Target, a STAS-like domain-containing protein from Lactobacillales: MVKISIMKELKSFSTNDDGDILFEILKKNLDDGNKVVVSFEGIHGLNSSFVNSAFIQLLDLYSFDFIKQNIGFESTNKQINKLILSRFAFETSKCTV
Starting binder, an antibody Fv with a heavy and a light variable domain: VH: QVQLVQSGAEVKKPGSSVKVSCKASGGDIDYKTISWVRQAPGQGLEWMGWILPIIDMTNYAQKFQGRVIITADESSNTAYMELNSLKSEDTAVYYCAKDLNDWEGFFKDDSNGALDIWGQGTMVTVSS VL: DIVLTQTPLSLPVSLGDQASISCRSSQSLLDSDGNTYLHWYLQKPGQSPKLLIYKASNRASGVPDRFSGSGSGTDFTLKISRVEAEDLGVYFCSQDLQNAPYTFGAGTKLELK

Residues are numbered sequentially along each chain as shown, so antibody numbers won't match the usual antibody schemes. Nothing here has been measured in a lab: the structures are computed, and each effect is called from how a structure prediction model rates the interface.

The site on the target has three parts. One is a greasy patch formed by Phe64, Phe73, Ile84, Leu85, Phe88 and Ala89. Around it sit lysines, chiefly Lys68, Lys78 and Lys82, which give the rim a positive charge. The third is a stretch from Gly72 to Asn77 whose exposed backbone can pair with a binder strand.

In the starting model, the heavy chain's CDR-H2 does most of the work. Heavy Leu52, Ile54, Ile55 and Met57 cover the greasy patch, while heavy Asp56 and Thr58 pair backbone to backbone with the target strand. The side chain of heavy Asn59 hydrogen-bonds to target Thr76. From CDR-H3, heavy Trp103 and Phe106 rest on target Leu85 and Ala89. Heavy Asp30 and Glu74 form salt bridges with target Lys68. In the light chain's CDR-L3, Asp96 forms a salt bridge with target Lys78, and Asn99 reaches target Thr76, Asn77 and Asn81.

Each variant below is built on the best design so far and compared with it.

Trial 1: heavy I55M + heavy N101E + light D96N

Is binding gained or reduced with heavy I55M + heavy N101E + light D96N?

Result: Gained, according to the prediction, and by a plain margin. All three mutations are carried forward. Heavy Ile55 lies on target Phe64, Phe73, Ile84 and Leu85; Met55 keeps three of these and exchanges Ile84 for Phe88. Methionine's longer, flexible side chain probably helps it reach across the patch. Light Asp96 gives up its salt bridge with target Lys78, and Asn96 has only marginal contact there. Heavy residue 101 has no steady contact before or after. The three mutations came together, so none can be credited alone.

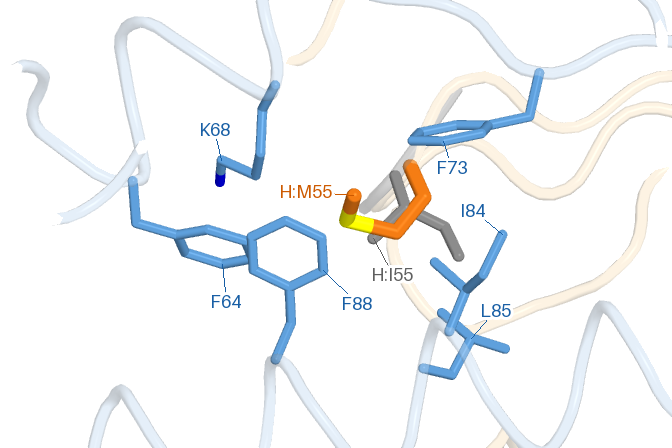
Heavy I55M, with the old side chain in gray, the new one in orange, and target residues including Phe64, Phe73, Leu85 and Phe88 in blue. Each close-up shows one of several predicted models, with close polar atoms joined by dashes; the text goes by what most predictions agree on, which may be fewer bonds.

Trial 2: light A100P

Is the light A100P variant predicted to strengthen or weaken binding to the target?

Result: Predicted to strengthen it, by a large margin. Pro100 joins the best design so far. Light Ala100, in CDR-L3, has no steady contact with the target, whereas Pro100 rests against target Asn77. Nearby, heavy Trp50 now meets target Asn77 and Lys78, and heavy Leu52 meets Asn81. Light Asn99 loses its hydrogen bond to the backbone of target Thr76. As the only mutation here, it owns the effect; a likely reason is that proline is larger than alanine and stiffens the loop.

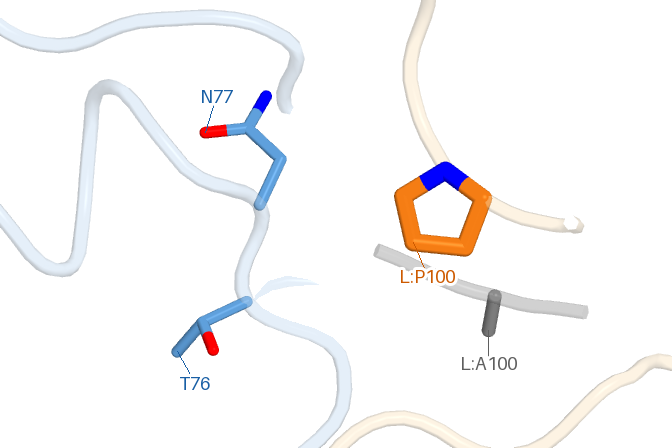
Light A100P beside target residues Thr76 and Asn77.

Trial 3: heavy L52Q + heavy M55L + light N96G

Does heavy L52Q + heavy M55L + light N96G disrupt the binder's association with the target?

Result: Yes, the model expects association to be badly disrupted, so the best design so far stands. Before the change, heavy Leu52 packs against target Asn81, and heavy Met55 covers target Phe64, Phe73, Leu85 and Phe88. Light Asn96 has no steady contact. The variant gets no reliable docked model, so there are no new contacts to compare. Placing polar glutamine beside a greasy patch may be part of the problem, but the three mutations can't be separated.

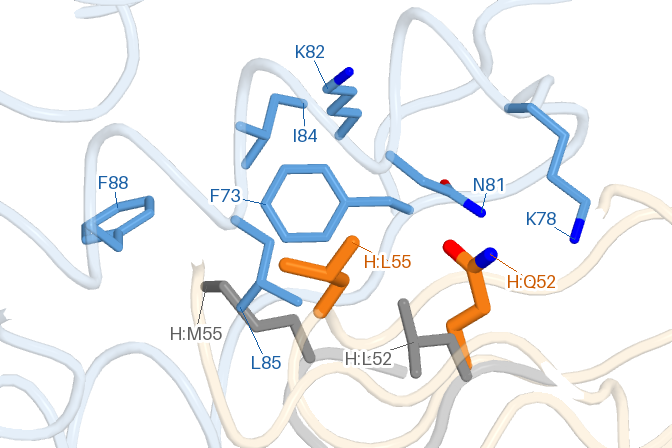
Heavy L52Q and M55L, laid onto the earlier design's pose, near target residues including Phe73, Asn81, Leu85 and Phe88.

Trial 4: heavy M55I + light Y102I

Hypothetically, would heavy M55I + light Y102I make this binder worse at binding the target or better?

Result: Worse, and by a large margin in the prediction; neither mutation is kept. Heavy Met55 sits on target Phe64, Phe73, Leu85 and Phe88, and light Tyr102 only grazes target Lys78. With both changed, the model no longer places the binder with any confidence. Isoleucine at heavy 55 can't be the whole story, because the starting design carries it and still docks. The contacts leave open whether the loss comes from light Tyr102 or from the pair.

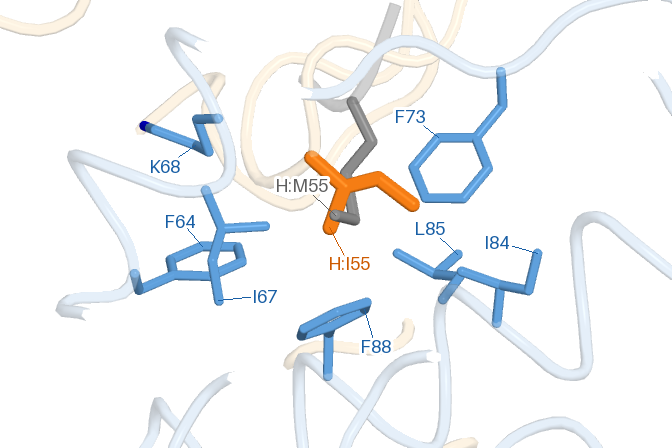
Heavy M55I among target residues including Phe64, Phe73, Leu85 and Phe88.

Trial 5: heavy L52Y + heavy N59W + heavy G105V

Is binding better after heavy L52Y + heavy N59W + heavy G105V, or not?

Result: Not. It's predicted to be much worse, and the best design so far is unchanged. Heavy Leu52 packs on target Asn81. Heavy Asn59 lies against target Ser75, and its side chain hydrogen-bonds to the backbone of Thr76. Heavy Gly105, in CDR-H3, has no steady contact. The variant yields no trustworthy pose. Swapping a small polar asparagine for bulky tryptophan plausibly costs that hydrogen bond and crowds the strand, though any of the three mutations could be to blame.

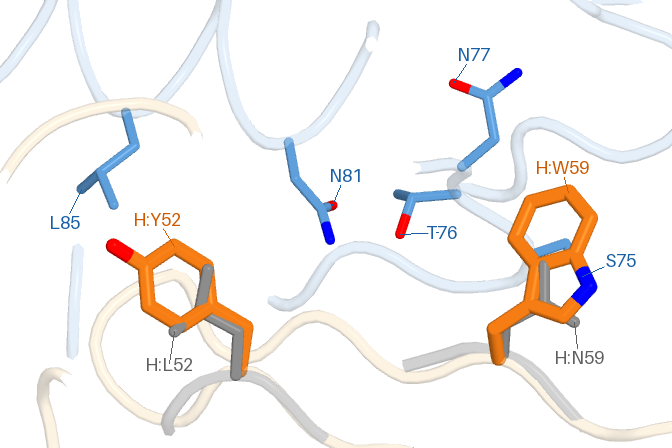
Heavy L52Y and N59W, laid onto the earlier design's pose, near target residues including Ser75, Thr76, Asn81 and Leu85.

Trial 6: heavy L52F + heavy F107L

Is binding gained or reduced with heavy L52F + heavy F107L?

Result: Reduced, by a plain margin in the prediction, so both mutations are dropped. Heavy Phe52 leaves target Asn81 and rests on Leu85 instead. Heavy Phe107 touches target Ser86, but Leu107 has no steady contact; its neighbor, heavy Phe106, takes up Ser86. Elsewhere, heavy Thr58 loses a backbone pairing with target Thr76, and heavy Asp99 loses its salt bridge with Lys78. Phenylalanine's greater bulk at 52 may nudge the loop out of place, but heavy F107L could also contribute.

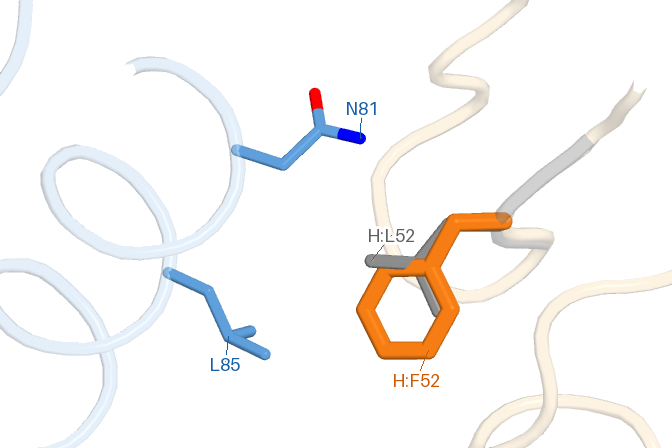
Heavy L52F between target residues Asn81 and Leu85.

Trial 7: heavy L52R

Is the heavy L52R variant predicted to strengthen or weaken binding to the target?

Result: Predicted to weaken it severely; the best design so far keeps Leu52. Heavy Leu52 packs on target Asn81, while Arg52 finds no steady contact and the whole binder docks differently. This mutation was made alone, so the loss belongs to it. The likely reason is charge: a long, positive side chain replaces a greasy one at a site already rich in lysine.

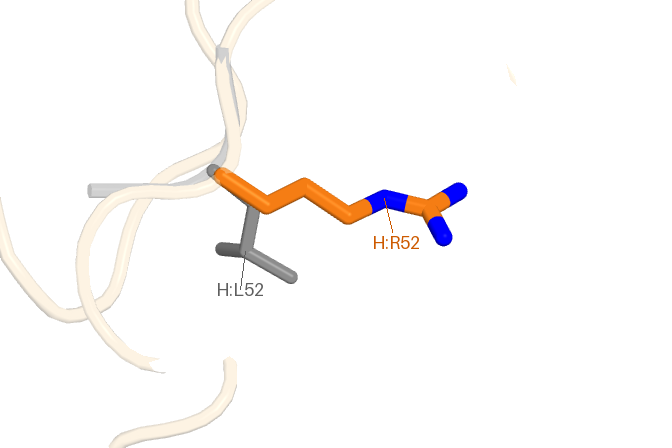
Heavy L52R, with the old binder laid onto the new pose and no target residue close enough to be drawn.

Trial 8: heavy D110H

Does heavy D110H disrupt the binder's association with the target?

Result: Yes, association is predicted to be strongly disrupted, and Asp110 stays. In the best design so far, this CDR-H3 aspartate forms a salt bridge with target Lys82. With histidine there, no dependable pose emerges. Histidine lacks aspartate's negative charge, so losing the attraction to lysine is a reasonable explanation.

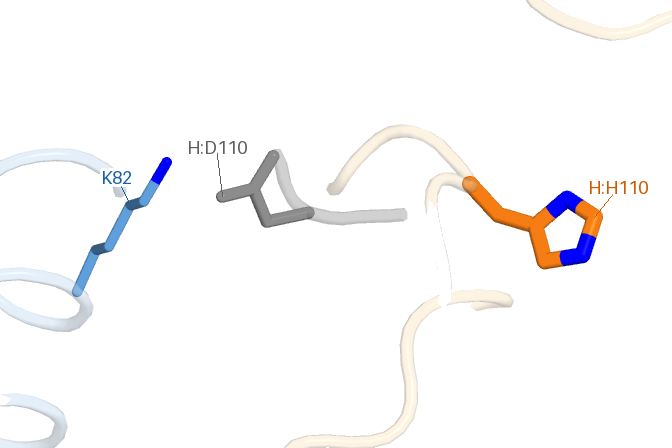
Heavy D110H, laid onto the earlier design's pose, facing target residue Lys82.

Trial 9: heavy T58Q

Hypothetically, would heavy T58Q make this binder worse at binding the target or better?

Result: Worse, by a plain margin in the prediction, so Thr58 is retained. The backbone pairing of heavy residue 58 with target Phe73, Ser75 and Thr76 survives, although one further hydrogen bond to the backbone of Thr76 goes. Around it, heavy Trp50 moves from target Lys78 to Asn81, and heavy Leu52 loses Asn81. Heavy Trp103 and Asp109 gain contacts with target Ser86 and Lys82, yet these don't make up the difference. Glutamine's extra length probably disturbs a closely packed strand.

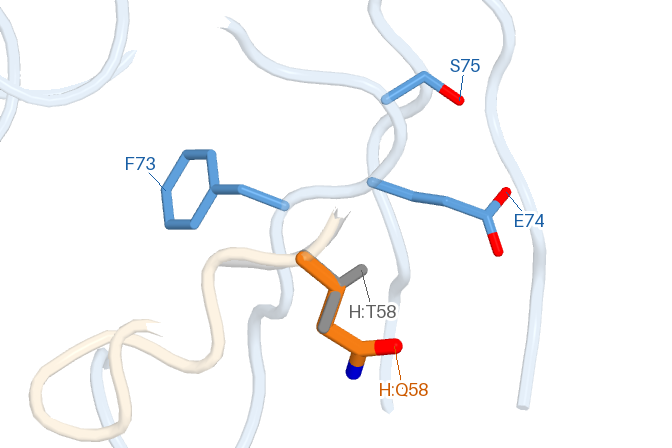
Heavy T58Q beside target residues Phe73, Glu74 and Ser75.

Trial 10: heavy W103F

Is binding better after heavy W103F, or not?

Result: Not better; predicted binding is about the same, and the best design so far keeps Trp103. Both side chains, in CDR-H3, pack on target Lys82 and Leu85. Phenylalanine is smaller but still flat and aromatic, which seems to be enough here.

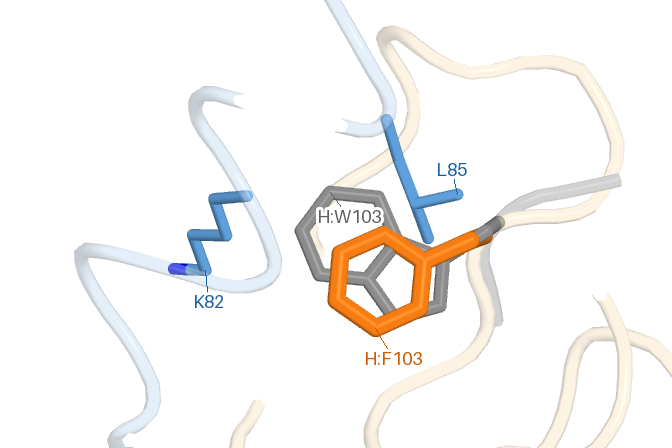
Heavy W103F against target residues Lys82 and Leu85.

Trial 11: heavy D99R

Is binding gained or reduced with heavy D99R?

Result: Reduced, and the predicted loss is large; Asp99 remains. This CDR-H3 aspartate forms a salt bridge with target Lys78. The arginine variant has no pose firm enough to read. Reversing the charge puts positive near positive, so repulsion is the probable cause.

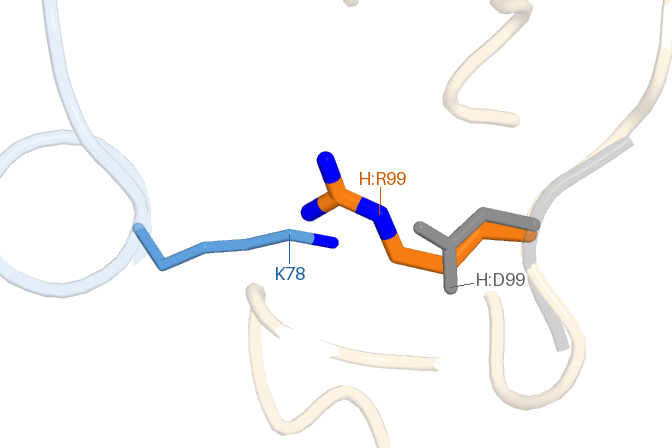
Heavy D99R, laid onto the earlier design's pose, near target residue Lys78.

Trial 12: heavy Y31Q

Is the heavy Y31Q variant predicted to strengthen or weaken binding to the target?

Result: Predicted to weaken it, by a plain margin, so Tyr31 stays. Heavy Tyr31, in CDR-H1, packs on target Leu85; Gln31 makes no steady contact. Two more distant links also disappear: the salt bridge from heavy Glu101 to target Lys78 and the hydrogen bond from light Asn99 to Asn77. Glutamine has no aromatic ring to lay on leucine, which likely explains the lost packing.

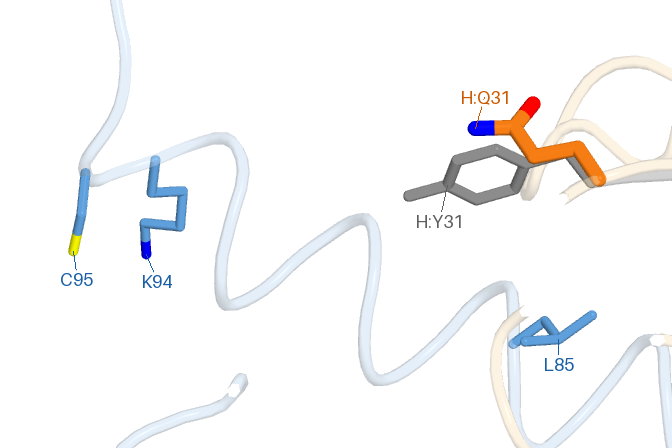
Heavy Y31Q near target residues Leu85, Lys94 and Cys95.

Trial 13: heavy N59R + heavy S111Q

Does heavy N59R + heavy S111Q disrupt the binder's association with the target?

Result: Yes, severely, in the model's estimate, and neither mutation is adopted. Heavy Asn59 starts out packed on target Ser75 and hydrogen-bonded to the backbone of Thr76. Arg59 has no steady contact, and the binder settles in a different pose. Heavy Ser111 makes only a slight contact with target Lys78, which Gln111 loses. Arginine's size and charge may suit the asparagine's place poorly, but the pair was tested together.

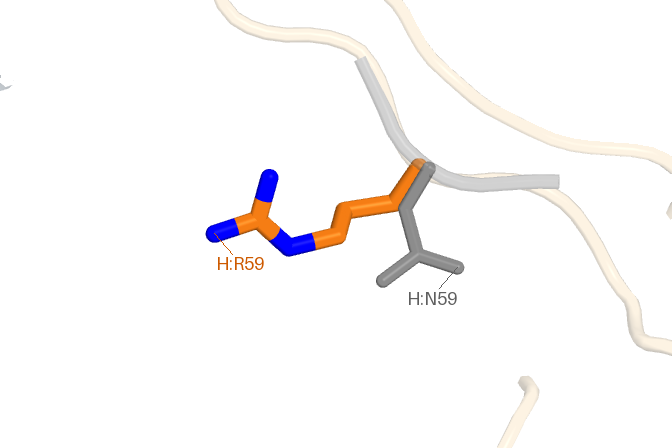
Heavy N59R, with the old binder laid onto the new pose and no target residue close enough to be drawn.

Trial 14: heavy I54R

Hypothetically, would heavy I54R make this binder worse at binding the target or better?

Result: Worse, by a large predicted margin, so Ile54 is kept. Heavy Ile54 packs on target Lys68 and Leu85. Arg54 still touches Leu85 and adds Phe64 and Lys94, but its positive charge now lies close to both Lys68 and Lys94. The pose shifts: heavy Trp50 loses target Asn77 and Lys78, and heavy Thr58 loses a backbone pairing with Thr76. Repulsion between like charges is the likely driver.

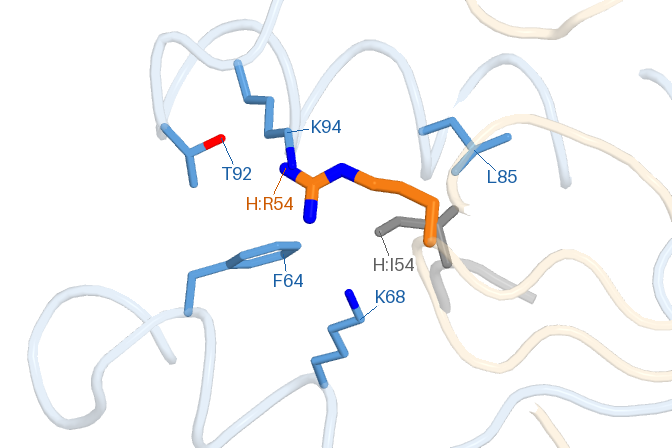
Heavy I54R near target residues including Phe64, Lys68, Leu85 and Lys94.

Trial 15: heavy S111Y + light N99T

Is binding better after heavy S111Y + light N99T, or not?

Result: Not better; the prediction is essentially unchanged, and the best design so far stays as it is. Light Thr99 keeps the hydrogen bond to target Asn77 but loses Asn99's packing on His44. Heavy Tyr111 has no steady contact, where Ser111 has a faint one with target Lys78. Heavy Asp109 gains a salt bridge with target Lys82. Threonine is also small and polar, which may be why the Asn77 bond survives.

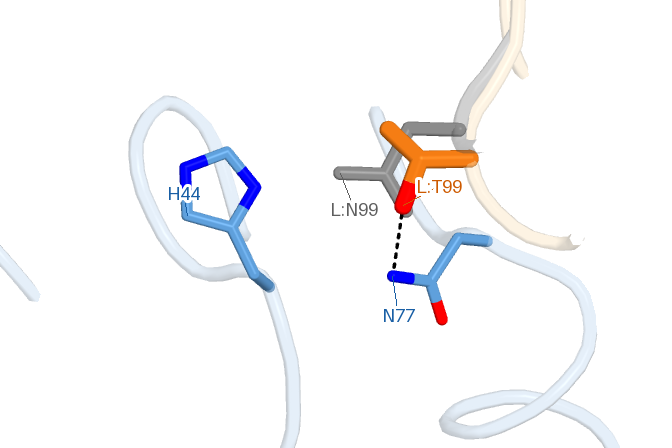
Light N99T between target residues His44 and Asn77.

Trial 16: heavy L52K + light P100N

Is binding gained or reduced with heavy L52K + light P100N?

Result: Reduced, with a large predicted loss; neither mutation is carried forward. Heavy Leu52 loses its packing on target Asn81 when it becomes lysine, and light Pro100 loses Asn77 when it becomes asparagine. The binder docks in another pose. A positive charge at heavy 52 is a likely contributor beside so many target lysines, but losing the proline may matter too.

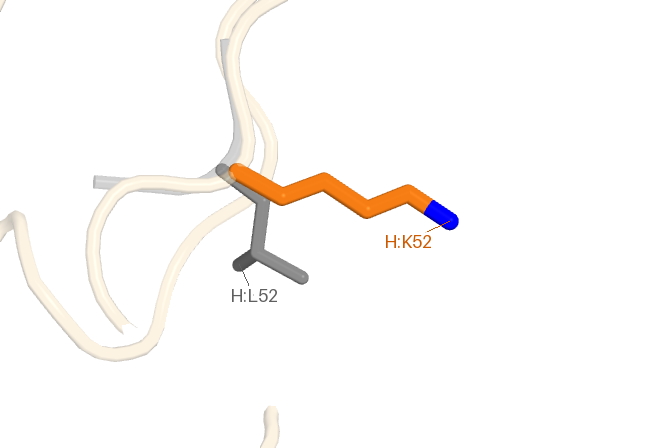
Heavy L52K, with the old binder laid onto the new pose and no target residue close enough to be drawn.

Trial 17: heavy K108G + heavy L115F

Is the heavy K108G + heavy L115F variant predicted to strengthen or weaken binding to the target?

Result: Predicted to strengthen it, by a plain margin, and both mutations enter the best design so far. Neither CDR-H3 position has steady contact with the target before or after. Light Asn96 gains a hydrogen bond from its backbone to target Lys78, while heavy Asp99 and Glu101 lose their salt bridges with that same lysine. These contacts don't explain the gain, and the two mutations can't be told apart.

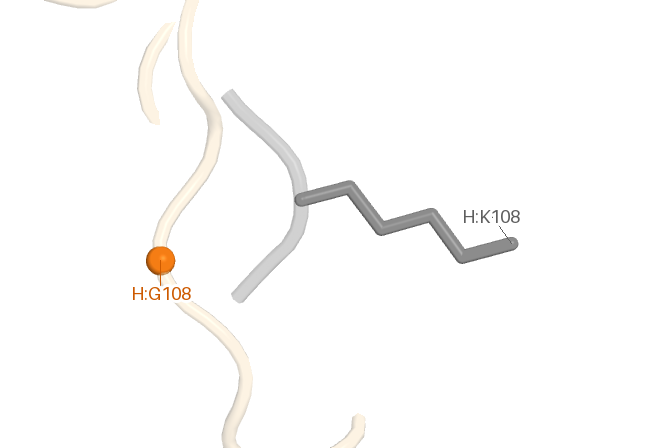
Heavy K108G, with the old binder laid onto the new pose and no target residue close enough to be drawn.

Trial 18: heavy N112E

Does heavy N112E disrupt the binder's association with the target?

Result: No, predicted association is essentially unaffected, and Asn112 stays. Heavy Asn112 only skims target Lys78, and Glu112 makes no steady contact. Light Asn99 loses its hydrogen bond to target His44. A residue with so little contact probably has little to lose.

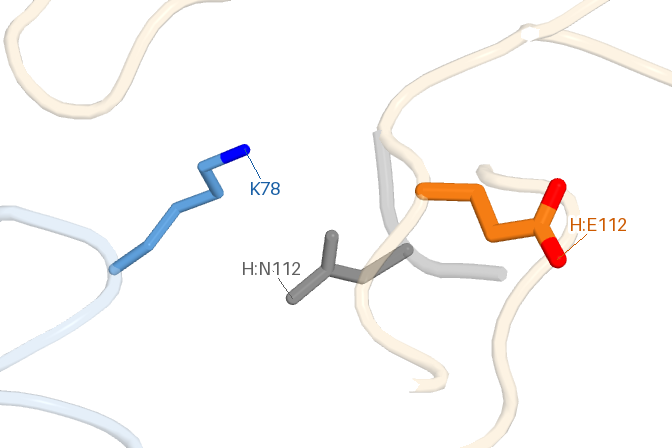
Heavy N112E near target residue Lys78.

The best design overall

The best design is the one reached in trial 17. It carries heavy I55M, N101E, K108G and L115F with light D96N and A100P, and is predicted to bind far better than the start.

Final binder: VH: QVQLVQSGAEVKKPGSSVKVSCKASGGDIDYKTISWVRQAPGQGLEWMGWILPIMDMTNYAQKFQGRVIITADESSNTAYMELNSLKSEDTAVYYCAKDLEDWEGFFGDDSNGAFDIWGQGTMVTVSS VL: DIVLTQTPLSLPVSLGDQASISCRSSQSLLDSDGNTYLHWYLQKPGQSPKLLIYKASNRASGVPDRFSGSGSGTDFTLKISRVEAEDLGVYFCSQNLQNPPYTFGAGTKLELK

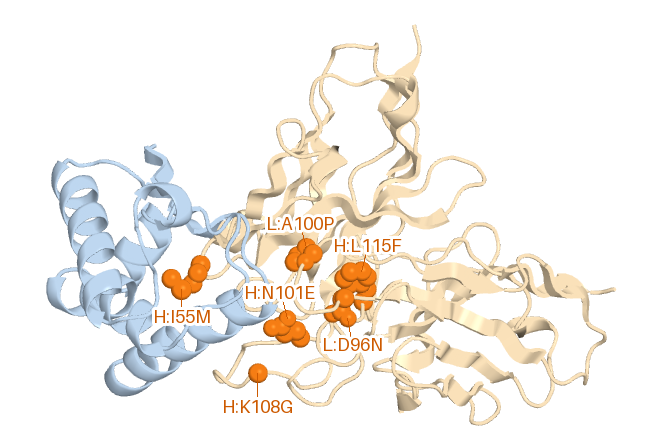
The whole final complex, with the target in pale blue, the binder in pale orange, and the side chains that differ from the start as orange spheres.

What this target wants from a binder

The predictions favor a greasy CDR-H2 over the patch around target Phe64, Phe73, Leu85 and Phe88. Heavy 52 is best left as leucine: arginine alone is costly, and the variants carrying glutamine, tyrosine, phenylalanine or lysine all lose too, though each had company. Heavy 54 should stay greasy and uncharged. Methionine is the best choice seen at heavy 55, but it was never tested alone.

Along the target strand, the predictions favor threonine at heavy 58, where glutamine weakens a variant even with the backbone pairing intact. Asparagine at heavy 59 looks worth keeping, since both variants with a large replacement fail, again in company. An aromatic ring serves at heavy 103, whether tryptophan or phenylalanine, and tyrosine is preferred to glutamine at heavy 31.

Because the rim is rich in lysine, added positive charge is the clearest thing to avoid, as heavy 52, 54 and 99 show. Aspartate is favored at heavy 99 and 110. Still, a salt bridge isn't valuable in itself: the design improves in trials where light Asp96 and then heavy Asp99 lose theirs with target Lys78.

In the light chain, proline at 100 is the best-supported single mutation, while position 99 accepts asparagine or threonine, at least alongside heavy S111Y. Finally, heavy K108G + L115F is a reminder that residues without target contacts can matter for reasons the contacts don't reveal.